Engineer: Which surface does the binder cover on this Flavobacterium type II toxin-antitoxin RelE/ParE family toxin?
The target sequence is MVKEVVWSEIAELQIKLISELYELQSSKLKAKNLIKEIVTSSMVLKKFPELGTKQEVYPARNYYYRYILTGHYKLIYFISNQSIVIATVFDTRQNPEKLNIFLNENF
The starting minibinder is QSLLDAINEQVSNSRSYAARARRRREEDGDDDEEVLERINRVEELLDKLDDTLDAAAARERAQ

Predicted structure:
Amino acid sequence: MVKEVVWSEIAELQIKLISELYELQSSKLKAKNLIKEIVTSSMVLKKFPELGTKQEVYPARNYYYRYILTGHYKLIYFISNQSIVIATVFDTRQNPEKLNIFLNENF
Amino acid sequence: QSLLDAINEQVSNSRSYAARARRRREEDGDDDEEVLERINRVEELLDKLDDTLDAAAARERAQ
Repeated sequence: MVKEVVWSEIAELQIKLISELYELQSSKLKAKNLIKEIVTSSMVLKKFPELGTKQEVYPARNYYYRYILTGHYKLIYFISNQSIVIATVFDTRQNPEKLNIFLNENF
Repeated sequence: QSLLDAINEQVSNSRSYAARARRRREEDGDDDEEVLERINRVEELLDKLDDTLDAAAARERAQ
């Protein structure tokens, strides 16, 4: 039985935020493509739940968090009895100054 | 250092970006309604994310 991929409320809000920010900085088409890539990457976990790299979480009491990378985005997930839960998605670059520079340079 | 801390930093950075985008729009007299609506949606998502993160942090402290 293939496990369902389930997105946490936090992860759903984060992916929507990523989409809206990308549309503000770039184009609607590029944002849609990015979201499709992120979602498609998560679906691979249905077949290969243990594909992701173990993610150490502090305090270091929980070894079952894992992550996969989609471009510059890290999808952190865990495996439950019935589901693969995407706990969070965030931009590994974490550079607000580059985002500012991009906006300033285009206007 | 926790995962919640990393997400909170992302939220803070995104909120600063949205605020600057709104200010620049006002200073330039930009009337693009679609851009304004997108800024509004970003801020709404950040508010929801803040609420969700606060609830998660409260649950962790209670344990």

Analyst: Its two helices lie along a target helix, the neighboring strands and the C-terminal segment. All structures and outcomes here are computed predictions, not laboratory measurements.

Engineer: Binder Y17 touches target L21, L24, Q25, L99 and L103; R24 contacts target L103 and F107; L45 meets target K16 and L17. Should Y17T+R24Y+L45Y gain or lose affinity?

Analyst: It is predicted to lose affinity. T17 only grazes target L21, Y24 finds no steady partner, and Y45 trades target L17 for E20. Reduced hydrophobic coverage probably hurts, though the mutations' effects cannot be separated.

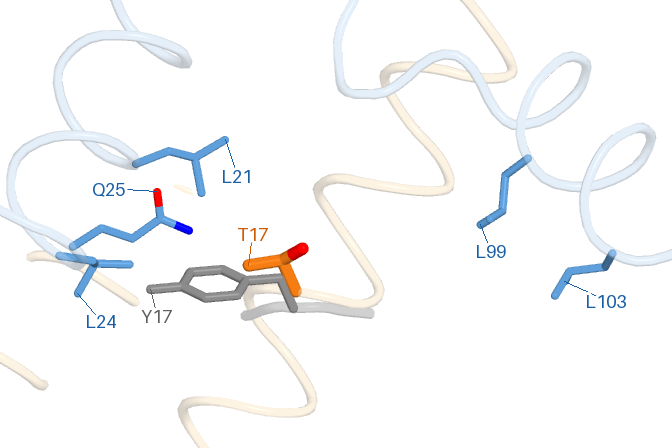
Y17T near target L21, L24 and Q25, with the old side chain gray, the new one orange and target residues blue. Only one of the repeated predictions is pictured each time, with dashes for its possible hydrogen bonds; the text counts only contacts that most of the models share.

Engineer: Binder N13 grazes target P96, L45 touches target K16 and L17, and L53 rests on target I10. Does N13L+L45E+L53F bind more firmly?

Analyst: No, far less firmly in the prediction, with no reliable placement on the target. Putting a charge beside target L17 may be costly.

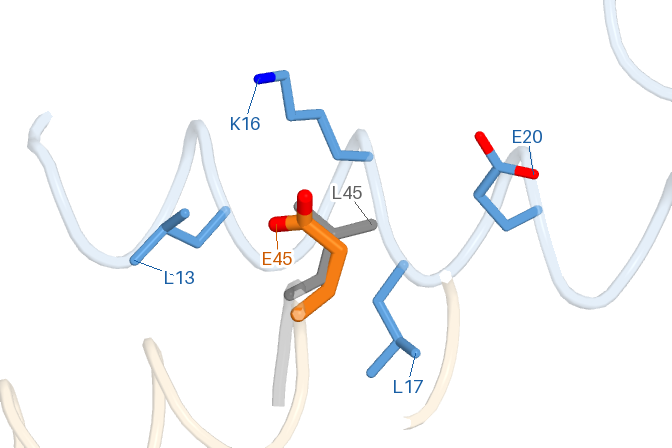
L45E near target L13, K16, L17 and E20.

Engineer: Is N13G+E34V+L49Y neutral? Binder N13 and E34 skim target P96 and K28 respectively, while L49 sits against target I10, L13 and Q14.

Analyst: No, it is predicted to be very detrimental, leaving the binding mode uncertain. Tyrosine may crowd the leucine's site, and glycine can destabilize a helix.

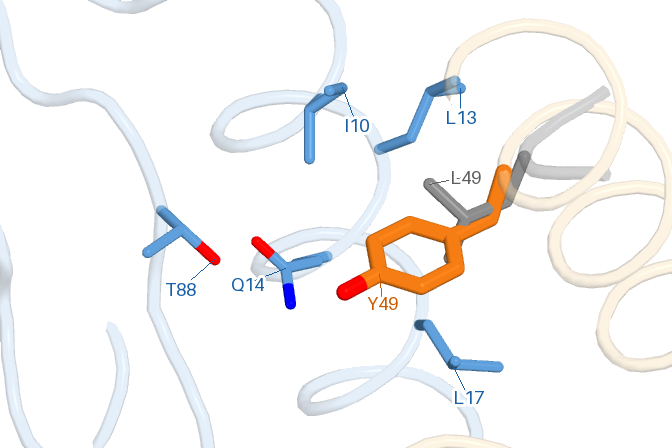
L49Y laid onto the earlier pose, near target I10, L13 and Q14.

Engineer: Is R24Q+L49W+L53M likely to be stickier? Binder R24 reaches target L103 and F107, L49 covers target I10, L13 and Q14, and L53 shares I10.

Analyst: No, it is expected to be far less sticky, and no dependable complex emerges. Tryptophan could be too bulky here.

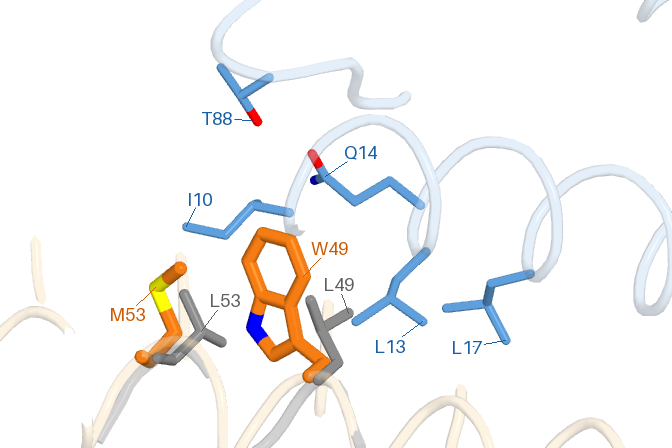
L49W+L53M laid onto the earlier pose, near target I10, L13 and Q14.

Engineer: Binder V42 lies against target E20 and L21. Should V42I gain or lose affinity?

Analyst: It is predicted to gain a great deal and becomes the current lead. Isoleucine keeps those partners and reaches target L24. Its extra carbon plausibly improves hydrophobic packing, even though contacts with target I76 and L103 disappear elsewhere.

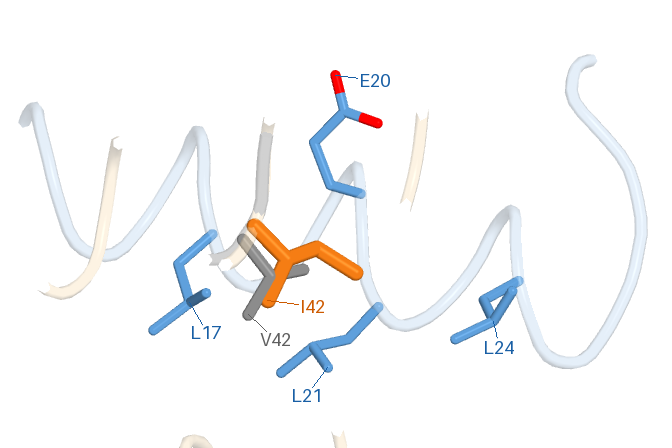
V42I near target E20, L21 and L24.

Engineer: Binder R38 and R41 form salt bridges with target E23 and E20 respectively, and L46 touches target L17. Does R38M+R41E+L46Y bind more firmly than the current lead?

Analyst: No, modelled binding is far weaker, without a trustworthy pose. Glutamate at 41 may repel target E20, and tyrosine may fit poorly beside target L17.

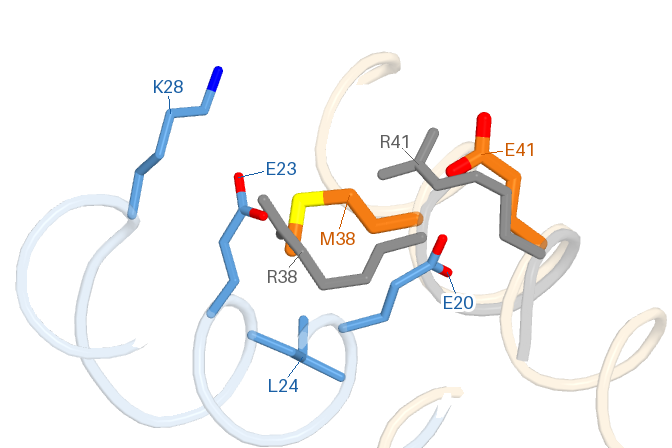
R38M+R41E near target E20, E23, L24 and K28.

Engineer: Is I7L+E34K+L49Y neutral? Binder I7 touches target I10, T88 and F90, E34 now pairs with target K28, and L49 contacts target I10 and L13.

Analyst: No, it is computed to be highly detrimental, with the binder's position unresolved. Lysine may repel target K28, and an aromatic at 49 is again suspect.

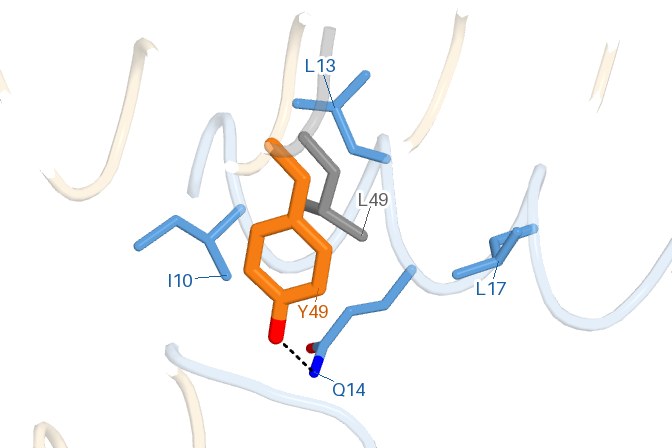
L49Y near target I10, L13, Q14 and L17.

Engineer: Binder Q10 rests on target F90 and hydrogen-bonds to the backbone of target D91. Is Q10H likely to be stickier?

Analyst: No, far less sticky by prediction. Histidine only brushes target Q14, L17, V89 and Q94. Binder E9 gains a salt bridge to target K98, but L3 and I7 also lose target F90. The rigid ring probably disturbs packing around that phenylalanine.

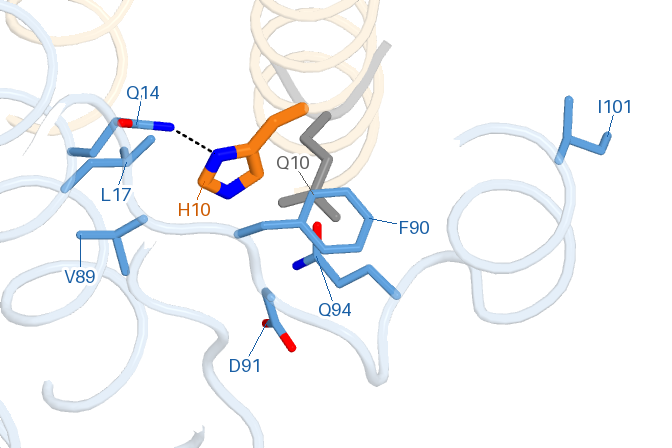
Q10H near target V89, F90, D91 and Q94.

Engineer: Binder Y17 covers target L21, L24 and Q25; I42 touches target E20, L21 and L24; L45 meets target K16 and L17. Should Y17R+I42V+L45Q gain or lose affinity?

Analyst: A large loss is predicted. R17 hydrogen-bonds to target Q25, but both it and V42 let go of target L24, while Q45 loses target L17. Uncovering those leucines likely outweighs the polar gain.

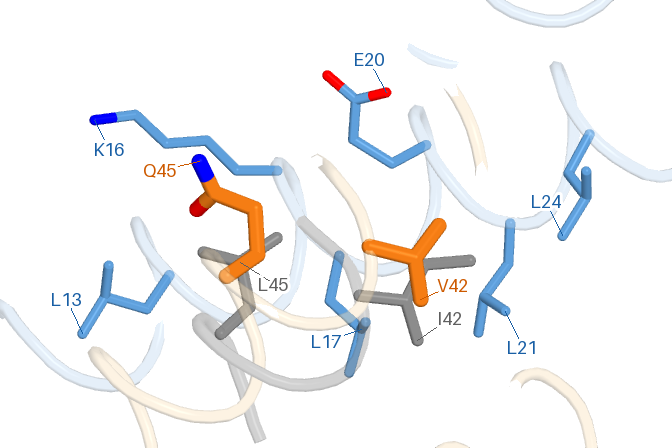
I42V+L45Q near target K16, L17, L21 and L24.

Engineer: Binder T52 sits on target E9 and I10. Does T52A bind more firmly?

Analyst: No, about as firmly in the prediction, so the current lead stays. Alanine barely reaches target E9, I10 and L13, and binder L53 loses target I10. This edge of the interface seems forgiving.

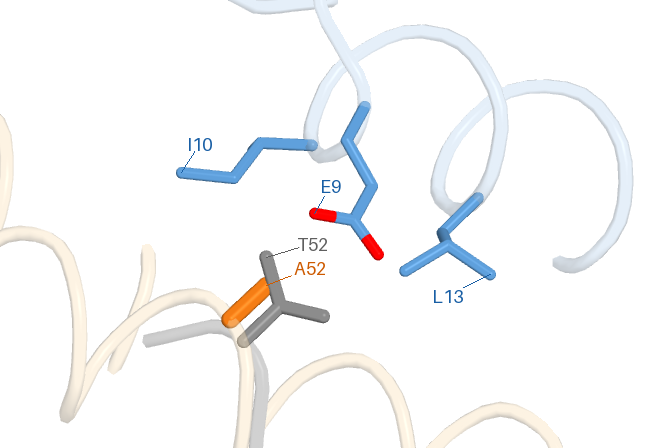
T52A near target E9, I10 and L13.

Engineer: Is Q1M+N13M+R38T neutral? Binder Q1 has no steady partner, N13 touches target P96, and R38 contacts target L24 and pairs with E23, close to target K28.

Analyst: No, it is predicted to be beneficial and becomes the current lead. M1 meets target F102, M13 lies on target Q94 and N95, and T38 touches target E20 and L24. Binder R41 takes over the salt bridge to target E23. Added packing and less repulsion from target K28 could both contribute.

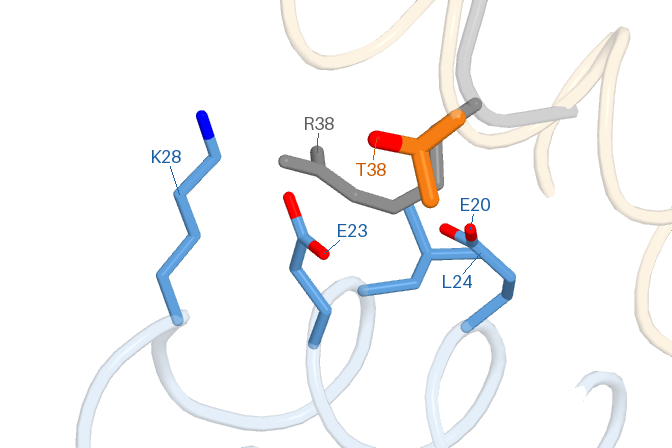
R38T near target E20, E23, L24 and K28.

Engineer: Binder L3 now touches target V57, T88, F90 and F102, with a backbone hydrogen bond to target Y58. A6 meets target F90 and F102, and T52 target E9 and I10. Is L3Q+A6V+T52V likely to be stickier?

Analyst: No, it is expected to be less sticky. Q3 only skims target I76 and T88, V6 loses target F102, and V52 keeps its partners. Polar glutamine probably suits this aromatic patch poorly.

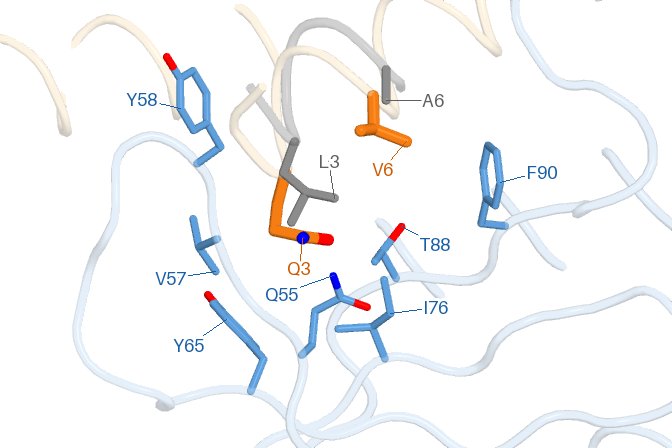
L3Q+A6V near target V57, Y58, T88 and F90.

Engineer: Binder M1 touches target F102, S14 grazes target L17, L21 and Q94, and I42 contacts target E20, L21 and L24. Should M1Q+S14Q+I42A gain or lose affinity?

Analyst: It is predicted to gain and becomes the current lead. Q1 keeps target F102, while A42 makes only faint contact. Binder Q14 hydrogen-bonds to target Q14 and covers target L17 and L21, and binder L3 shifts onto target Y58, Y65 and I76. The glutamine at 14 may compensate for the smaller residue at 42, but neither is tested alone.

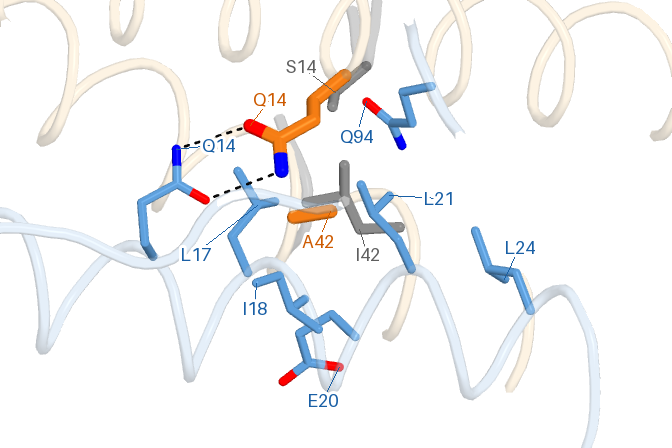
S14Q+I42A near target Q14, L17 and L21.

Engineer: Binder L3 touches target Y58, Y65, I76 and F90; Q10 contacts target F90 and hydrogen-bonds to the V89 and D91 backbone; L46 meets target L17. Does L3I+Q10M+L46E bind more firmly?

Analyst: No, far less firmly as modelled, and no convincing arrangement appears. Burying glutamate against target L17 is one plausible cause.

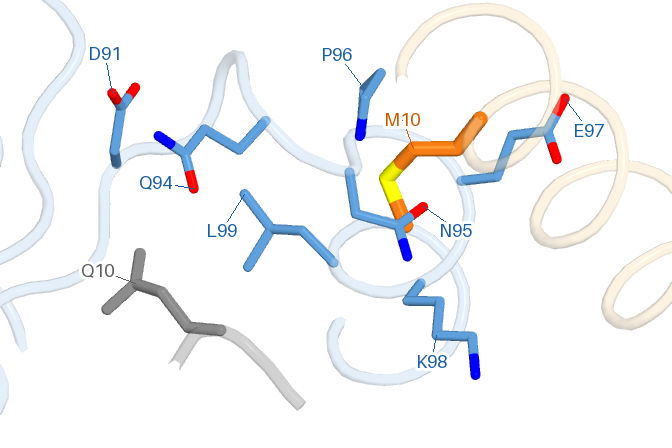
Q10M laid onto the earlier pose, near target D91, Q94 and N95.

Engineer: Is Q10T, replacing that same partner of target V89, F90 and D91, neutral?

Analyst: Yes, it is predicted to be roughly neutral, and Q10 stays. Threonine drops the backbone hydrogen bonds but keeps target F90. Since histidine loses F90 too, that packing may matter more than the bonds.

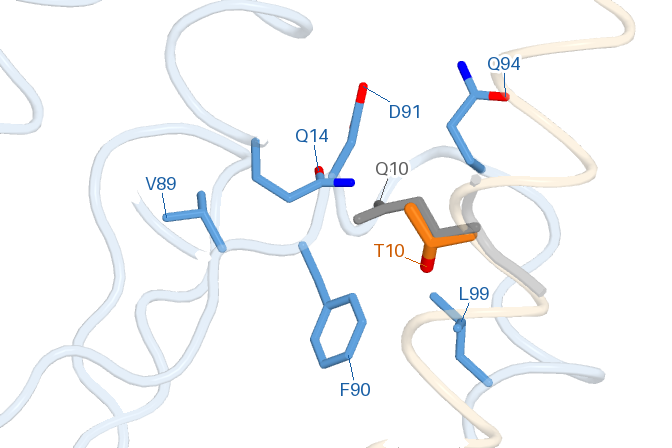
Q10T near target V89, F90 and D91.

Engineer: Binder I7 touches target I10, T88 and F90; L46 meets target L17; L49 spans target I10, L13, Q14 and L17. Is I7T+L46I+L49F likely to be stickier?

Analyst: No, it is predicted to be far less sticky, with no credible pose. Crowding at 49 is again possible, as is lost hydrophobicity at 7.

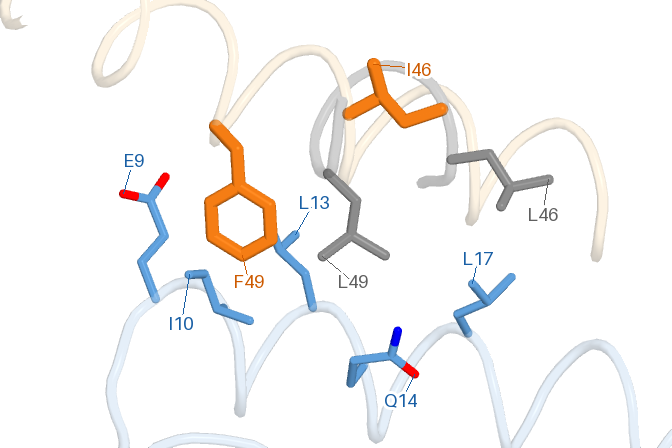
L49F+L46I laid onto the earlier pose, near target I10, L13 and L17.

Engineer: Should I7V, at that contact with target I10, T88 and F90, gain or lose affinity?

Analyst: Neither; predicted affinity holds, and I7 stays. Valine keeps the same partners, so the smaller branched hydrophobe apparently suffices. Nearby, binder S2 gains hydrogen bonds to target Y58 while L3 and A6 lose contact with it.

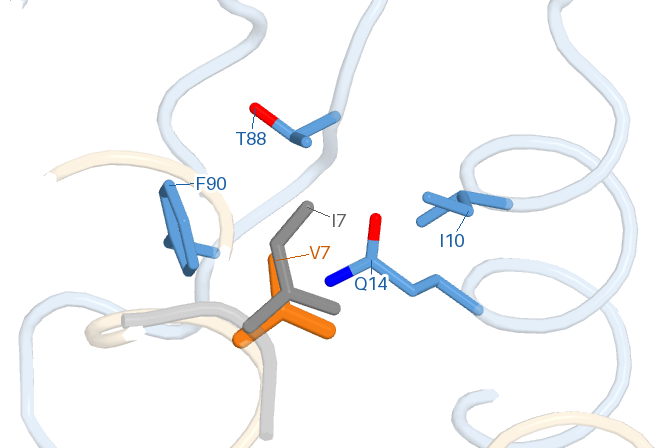
I7V near target I10, T88 and F90.

Engineer: Which design is best overall?

Analyst: The current lead carries N13M+S14Q+R38T+V42A, has a confidently modelled interface, and is predicted to bind far better than the start.
Its sequence is QSLLDAINEQVSMQRSYAARARRRREEDGDDDEEVLETINRAEELLDKLDDTLDAAAARERAQ

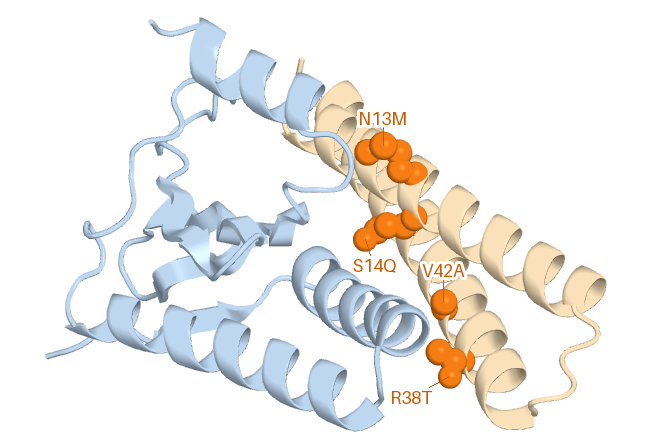
The final complex, with the target pale blue, the binder pale orange and side chains that differ from the start as orange spheres.

Engineer: What does this target want from a binder?

Analyst: The predictions favor hydrophobic coverage of two patches. Around target F90, they favor leucine at binder position 3, isoleucine or valine at 7, and glutamine or threonine at 10. Along the target helix bearing I10, L13, L17, L21 and L24, they favor tyrosine at binder 17 and leucines at 45, 46 and 49, with R41 pairing with target E20.

Isoleucine beats valine at binder 42, yet alanine serves in the candidate carrying Q14. Binder M13 and T38 arrive together in a favored candidate, and position 52 tolerates alanine.

The predictions disfavor histidine at binder 10. They also argue against aromatics at 49, polar residues at 3, 45 or 46, and negative charge facing target E20, although those warnings come only from candidates with several mutations.